# Tuning a minibinder against a Staphylococcus phage tail protein

The surface this binder covered on its target, a Staphylococcus phage tail protein (possibly just one domain of it), combined a helix bearing exposed leucine and methionine with neighbouring loops that offered more hydrophobic side chains. Charged and polar residues lay around the edges.

Target sequence: MVSVLVDNNEVVLHFGLGELMALDRDLGFEVKKVKLGSGLGFLVPKLEEGDVVGLAIMLKAATSRQPYPLKTEAQLESALVYAHETYGSFEAFGKVVIEEMGKHVLTQDLIKKHQKD

Starting binder, 87 residues: MTPIERLERRFERAKTRDEKIEVILAALRLLRAAKGDPALRSALIEFILEQAGKFEDDPELIDEFLRRFEEEEARLDREEERRRAAA

Predicted starting complex, target first:
Amino acid sequence: MVSVLVDNNEVVLHFGLGELMALDRDLGFEVKKVKLGSGLGFLVPKLEEGDVVGLAIMLKAATSRQPYPLKTEAQLESALVYAHETYGSFEAFGKVVIEEMGKHVLTQDLIKKHQKD
Amino acid sequence: MTPIERLERRFERAKTRDEKIEVILAALRLLRAAKGDPALRSALIEFILEQAGKFEDDPELIDEFLRRFEEEEARLDREEERRRAAA
Repeated sequence: MVSVLVDNNEVVLHFGLGELMALDRDLGFEVKKVKLGSGLGFLVPKLEEGDVVGLAIMLKAATSRQPYPLKTEAQLESALVYAHETYGSFEAFGKVVIEEMGKHVLTQDLIKKHQKD
Repeated sequence: MTPIERLERRFERAKTRDEKIEVILAALRLLRAAKGDPALRSALIEFILEQAGKFEDDPELIDEFLRRFEEEEARLDREEERRRAAA
């Protein structure tokens, strides 16, 4: 389980089918009728690098269906500051997120596929 | 007939929202059982994602589908837990 603390709310990151749909929607992929889940392939290299924009996109999608979703720039910035302080670097946080994704039935095979590249 | 062809046929023949959702849940159950078959796992994931994508334009259907999909995932997790505890 991976979570961030924003405004005294513990916000758990989820990596299920609904979050994959949210990610694709945010990246504009559903308009092109691109295969659902394609956004994850775009995202994985950015998470491995600790790319701040990629991490923000991930946080938005992974919290989108939680009681306290991260939507605004202020919320996402607060989550990223928390993650940097907690894990020591954005790259370390990105690796923790990728490990958590590997625990879910839909994402585990997709993560392995993109990590080999 | 392959497992994927059977699922595709069931989905095409399904006449109600409930029946369509049940086909996708059947695919999820097969995915959990397909640990040693990477090709089948890949095909089942693609089937689930493709058919679920057809629900994205129907807000009531997609909300109901996601709720049931997540409930089934949780049920399968509890089933696995019970199996490990009994062994």

All structures and outcomes here were computed, and none was checked by experiment. Each design made changes to the best binder so far, the working design, and was compared with it.

## Design 1: A52I

Under A52I, the predicted affinity moved downward. Ala52, on binder helix 3, had only grazed target Leu17, Met21 and Leu36. Isoleucine settled against them, but binder Glu56 lost contact with Met21. Despite the hydrophobic match, a branched side chain may have been too bulky here.

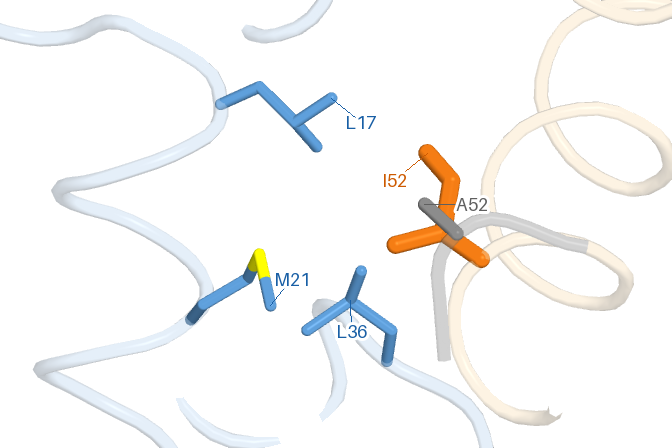
A52I beside target Leu17, Met21 and Leu36, with the old side chain gray, the new one orange and target residues blue. Only one of the repeated predictions is pictured each time, with dashes for its possible hydrogen bonds; the text goes by what most predictions agree on, which may be fewer bonds.

## Design 2: L31V/R41M/I62Y/F69L

According to the prediction, L31V/R41M/I62Y/F69L bound far worse than the working design. No reliable pose emerged. Originally, binder Leu31 had touched target Val105, Ile62 had touched Met21, and Phe69 had bridged Leu17 and Leu106. Binder Arg41 had bonded to target Gln108 and Asp109, which methionine's nonpolar side chain could hardly reproduce, but no single change could be blamed.

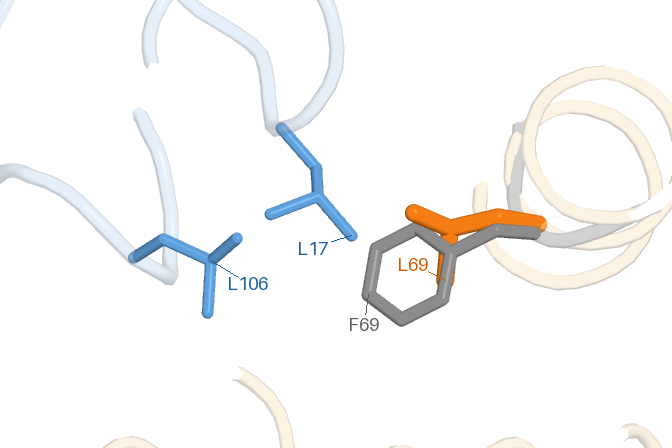
F69L near target Leu17 and Leu106, with the variant overlaid on the earlier pose.

## Design 3: L49W/E56V/L66T

In the L49W/E56V/L66T variant, the modelled interaction was greatly weakened, and the binder's placement was uncertain. Binder Leu49 had met target Leu36, Glu56 had met Met21, and Leu66 had covered Leu17, Gly18, Met21 and Arg65. Tryptophan may have crowded the interface, or the small, polar threonine may have left hydrophobic surface uncovered.

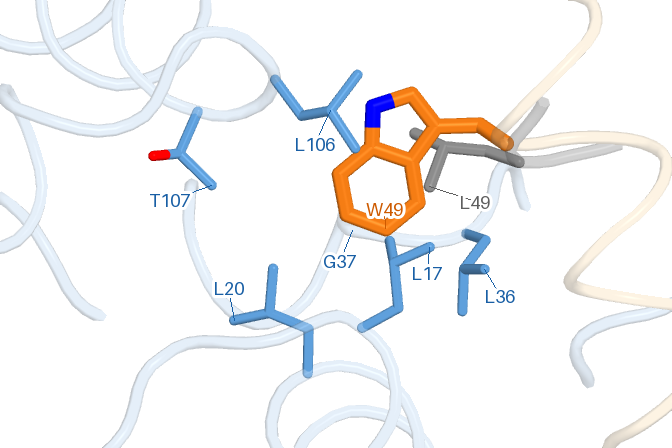
L49W among target residues including Leu17, Leu20, Leu36 and Leu106.

## Design 4: L31I/I48L/L49R/L66F

Under L31I/I48L/L49R/L66F, the computed affinity fell. Again there was no trustworthy pose to explain why. The changes reshaped the binder's contacts with target Val105, Leu106 and the helix around Leu17, and put a charged arginine where leucine had faced target Leu36. Burying that charge could have been costly.

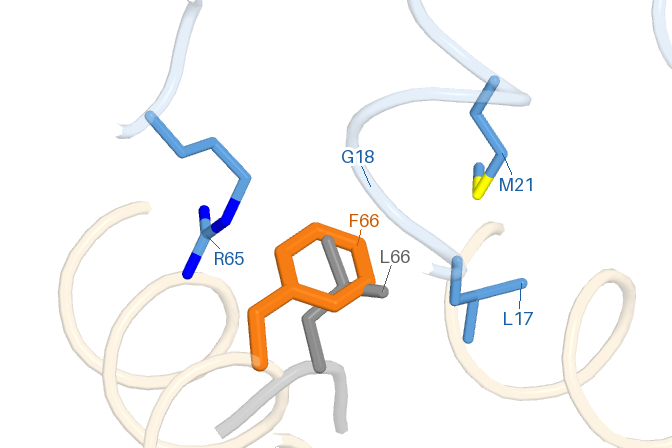
L66F with target Leu17, Gly18, Met21 and Arg65.

## Design 5: L28W

The L28W variant was predicted to bind worse than the working design. Leu28, on binder helix 2, had just brushed target Val105, whereas tryptophan lay against both Val105 and Leu106. Among other shifts, binder Arg41 lost its salt bridge to target Asp109, and binder Glu56 approached the like-charged target Asp24. The large ring may have gained local contact at the expense of the wider fit.

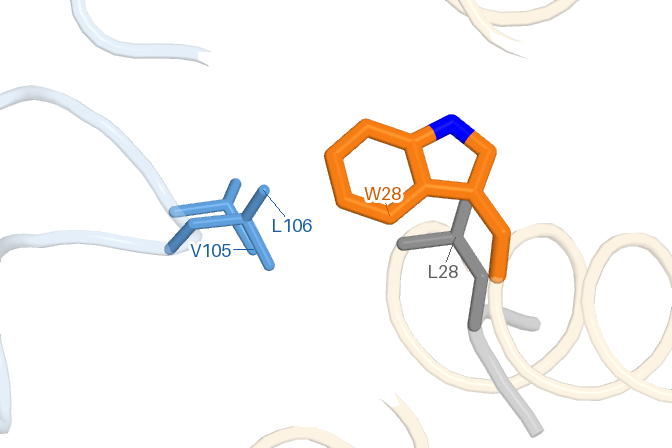
L28W next to target Val105 and Leu106.

## Design 6: L49F

In the L49F variant, the predicted interaction was strengthened. Leucine on binder helix 3 had engaged only target Leu36, while phenylalanine also reached Leu17, Leu20 and Met21. Nearby, binder Ile48 gained contact with target Leu17, and Ala52 with Met21. The flat ring probably filled this hydrophobic patch more completely. L49F was carried into the working design.

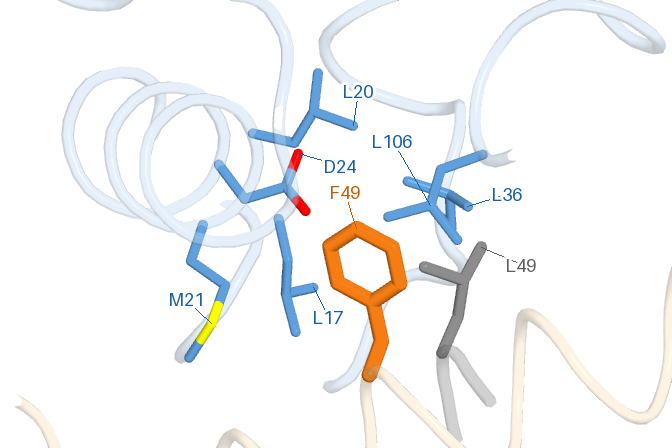
L49F amid target residues including Leu17, Leu20, Met21 and Leu36.

## Design 7: L31M/R41N/F49I

With L31M/R41N/F49I, the predicted affinity dropped sharply. Binder Ile49 only skimmed the patch that phenylalanine had filled, and Met31 touched target Leu106 instead of Val105. Binder Asn41 hydrogen-bonded to target Asp109 but lacked arginine's salt bridge and its bond to Gln108. Both looser packing and the lost charge pair plausibly contributed.

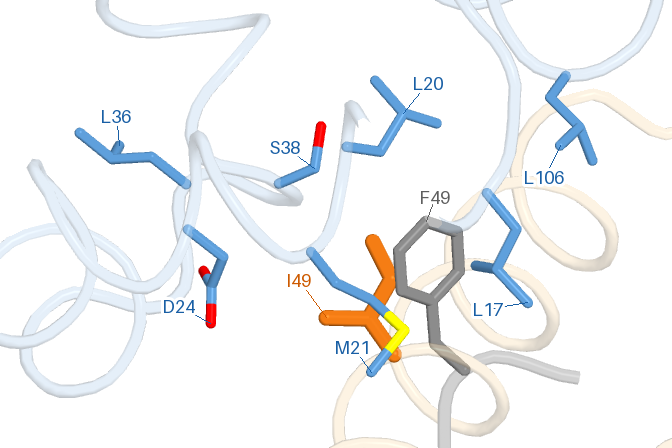
F49I with target residues including Leu17, Leu20, Met21 and Asp24.

## Design 8: R41Y/A52Q/E70Q

According to the prediction, R41Y/A52Q/E70Q bound much worse than the working design. The pose shifted. Binder Tyr41 traded arginine's links to target Gln108 and Asp109 for hydrogen bonds to the backbone of Val105 and Leu106. Binder Gln52 still touched target Met21, while Gln70 bonded to His14 and gave up the salt bridge to Arg65. The new hydrogen bonds apparently did not make up for what was lost.

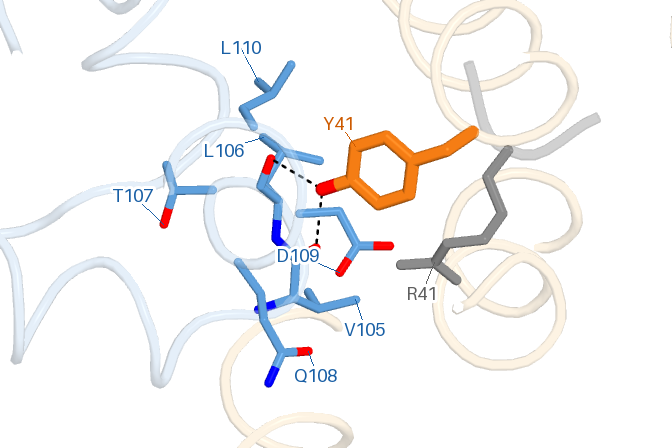
R41Y along the target stretch from Val105 to Leu110.

## Design 9: R32A/I45K/F49H/E70D

In the R32A/I45K/F49H/E70D variant, the modelled interaction grew stronger. Binder position 45 exchanged contact with target Leu36 for a lysine salt bridge to Asp109. Binder His49 kept a ring against target Met21 and Leu36, though it covered less than phenylalanine, and Ala32 largely let go of Val105.

On binder helix 4, Asp70 rested against target His14, still near the like-charged Glu19, and Asp77 gained a hydrogen bond to His104. Better polar pairing may have outweighed the reduced packing, but the credit belonged to the group. All four changes were carried forward.

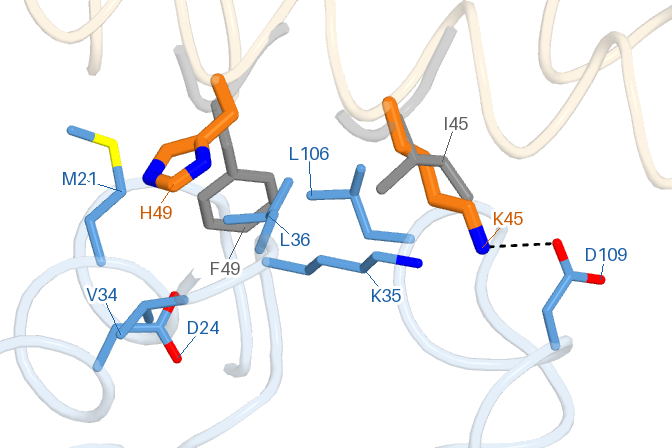
F49H and I45K with target residues including Met21, Leu36 and Asp109.

## Design 10: L28F/K35Q/I62Y

Under L28F/K35Q/I62Y, the computed affinity moved upward. Binder Phe28 covered target Val105 and Leu106, where leucine had only brushed Val105. Binder loop position 35 made no lasting contact before or after, and Tyr62 came just within reach of target Gly18 and Met21. Phenylalanine may have offered tryptophan's coverage with less bulk, though it was not tested alone. All three changes joined the working design.

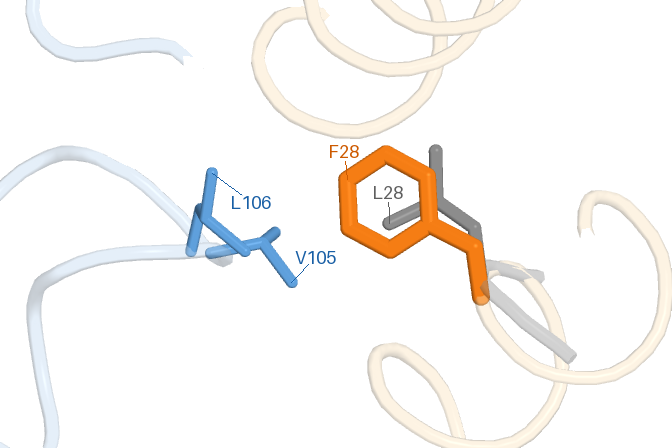
L28F beside target Val105 and Leu106.

## Design 11: F28A/F69A/D77L

The F28A/F69A/D77L variant was predicted to bind far worse than the working design. Binder Ala28 lost target Val105 and Leu106, and Ala69 kept Leu17 but lost Leu106. Binder Leu77 could not replace aspartate's hydrogen bonds to target His104 and the Val105 backbone. All three changes withdrew contacts from the same target loop, a likely reason for the size of the loss.

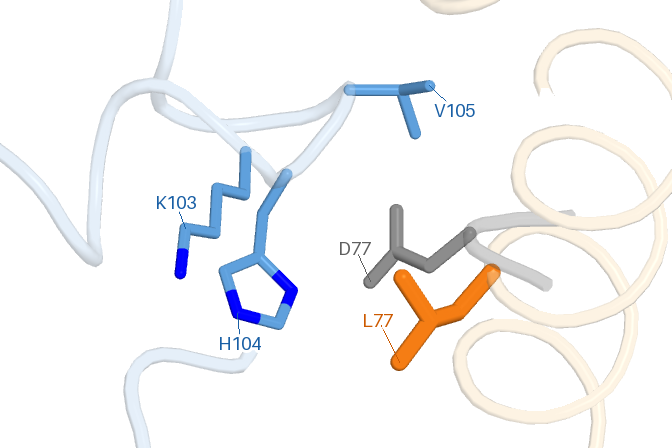
D77L near target Lys103, His104 and Val105.

## Design 12: K45Q/I48L/H49L/G53Q

In the K45Q/I48L/H49L/G53Q variant, the computed interaction was much weaker. Neutral Gln45 on the binder lost the salt bridge to target Asp109, and Leu48 lost isoleucine's contact with Leu17. Binder Leu49 still met target Met21 and Leu36, while Gln53, like glycine, hardly reached Met21. The contacts pointed toward positions 45 and 48 without separating them.

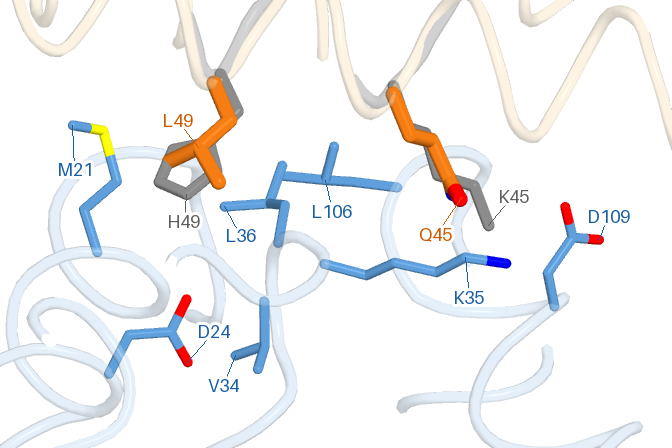
H49L and K45Q with target residues including Met21, Leu36 and Asp109.

## Design 13: F28N/F65M/R67V/R84E

Under F28N/F65M/R67V/R84E, the predicted affinity declined. Small, polar Asn28 on the binder gave up the ring's coverage of target Val105 and Leu106. Binder Met65 preserved contact with target Leu17, and binder positions 67 and 84 had been only marginally involved. Uncovering the hydrophobic loop seemed the likeliest cause.

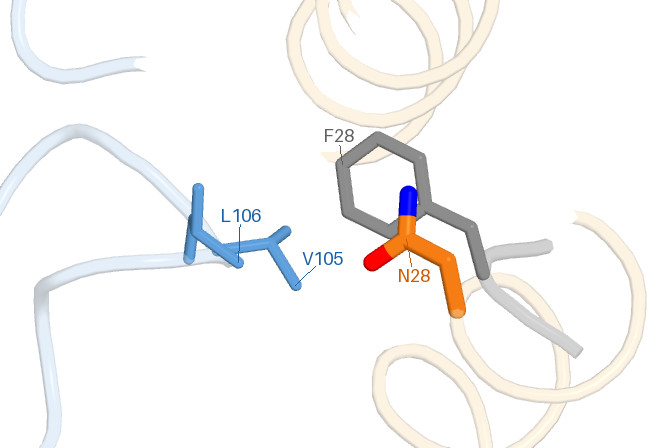
F28N facing target Val105 and Leu106.

## Design 14: P38E/A52G/L66A/D70E

According to the prediction, P38E/A52G/L66A/D70E bound far worse than the working design. No dependable pose was found. Binder Pro38 had been outside the interface, but Ala52 had touched target Met21, Leu66 had covered Leu17, Gly18 and Arg65, and Asp70 had met His14 and Arg65. Trimming positions 52 and 66 may have left gaps against the target helix.

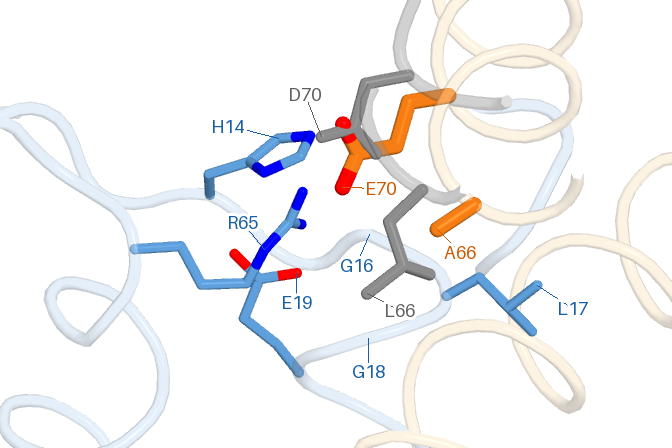
D70E and L66A near target His14, Leu17, Gly18 and Arg65, with the variant superimposed on the earlier pose.

## Design 15: A52H

In the A52H variant, the modelled interaction was greatly weakened. Histidine touched target Met21 as alanine had, but binder Ile48 lost target Leu17 and binder Glu56 lost Met21. As with isoleucine, a larger residue here seemed to disturb its neighbours on helix 3.

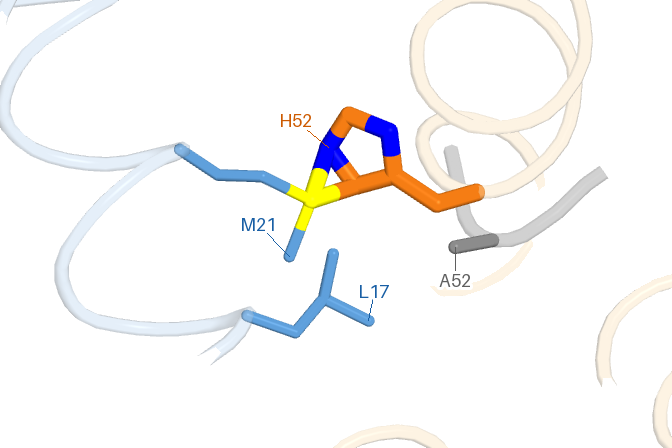
A52H beside target Leu17 and Met21.

## Design 16: H49M/A52G/D70E

Under H49M/A52G/D70E, the computed affinity fell steeply. Binder Met49 left target Met21 and lay toward Val31, Val34, Lys35 and Leu36. Binder Gly52 also lost Met21, while Glu70 kept aspartate's partners. Reduced coverage of Met21 was the apparent cost, and glycine may also have destabilized the binder's helix.

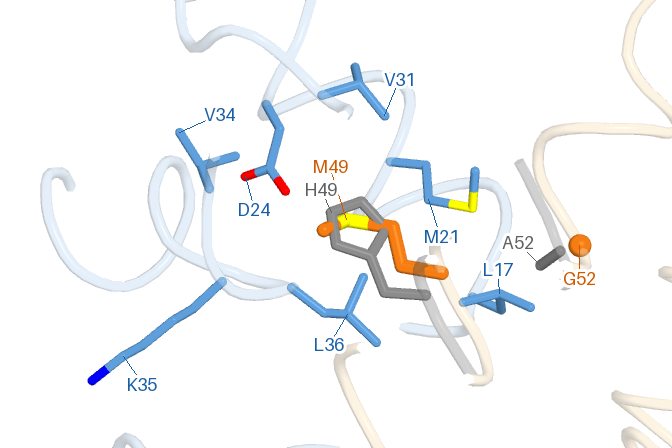
H49M and A52G with target residues including Met21, Val34, Lys35 and Leu36.

## Design 17: E73H

The E73H variant was predicted to bind about as well as the working design. On binder helix 4, glutamate's hydrogen bond to target His14 gave way to histidine's contact with Leu106 and a bond to its backbone. Binder Lys45 gained contacts with target Lys35 and Leu36, while Arg41 lost Gln108 and Ile48 lost Leu17. The gains and losses seemed to cancel, and the change was not kept.

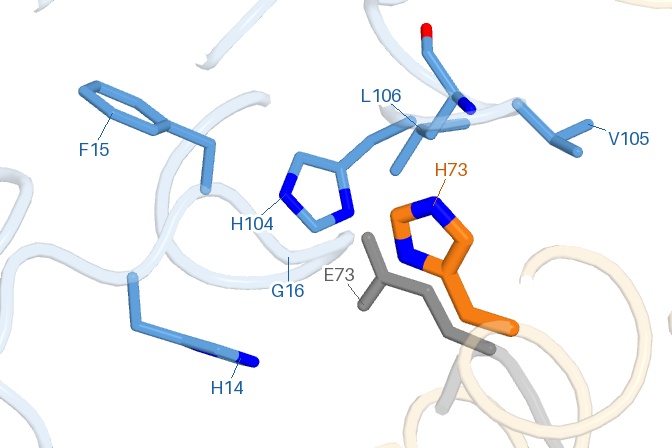
E73H with target residues including His14, His104, Val105 and Leu106.

## The best design overall

Design 10 finished best, carrying L28F/R32A/K35Q/I45K/L49H/I62Y/E70D. It was predicted to bind far better than the starting binder, with a confidently modelled interface.

Final sequence: MTPIERLERRFERAKTRDEKIEVILAAFRLLAAAQGDPALRSALKEFIHEQAGKFEDDPELYDEFLRRFDEEEARLDREEERRRAAA

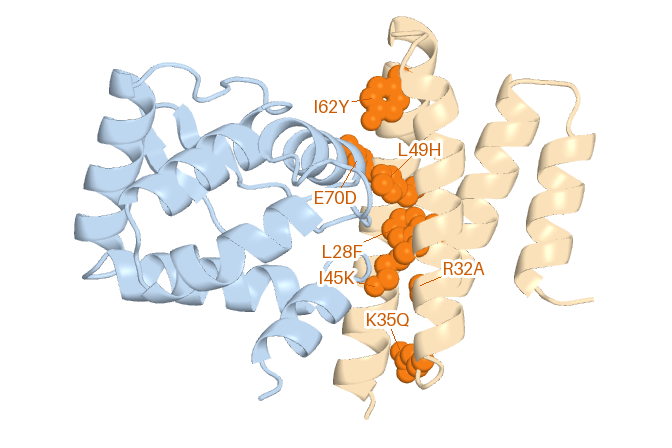
The final complex, with the target pale blue, the binder pale orange and side chains that differ from the start shown as orange spheres.

## What this target wants from a binder

The predictions favored hydrophobic coverage of two adjoining areas. Target Leu17, Met21 and Leu36 were covered by binder Ile48, Phe65, Leu66 and a modest ring at 49, either phenylalanine or, alongside other changes, histidine. Position 52 did best as alanine. Target Val105 and Leu106 were covered by binder Phe28, Leu31 and Phe69.

Around the edges, the predictions favored complementary polar groups: binder Arg41 and Lys45 facing target Asp109, Glu56 facing Arg25, Asp70 facing Arg65, and Asp77 bonding to His104 and the Val105 backbone. Binder position 73 accepted glutamate or histidine.

The clearest things to avoid, each tested alone, were tryptophan at binder position 28 and isoleucine or histidine at 52. Designs that put glycine at 52, shrank the side chains at 28, 66 or 69, or replaced Arg41 or Lys45 with neutral residues also had weaker predicted binding, although those changes always came with others.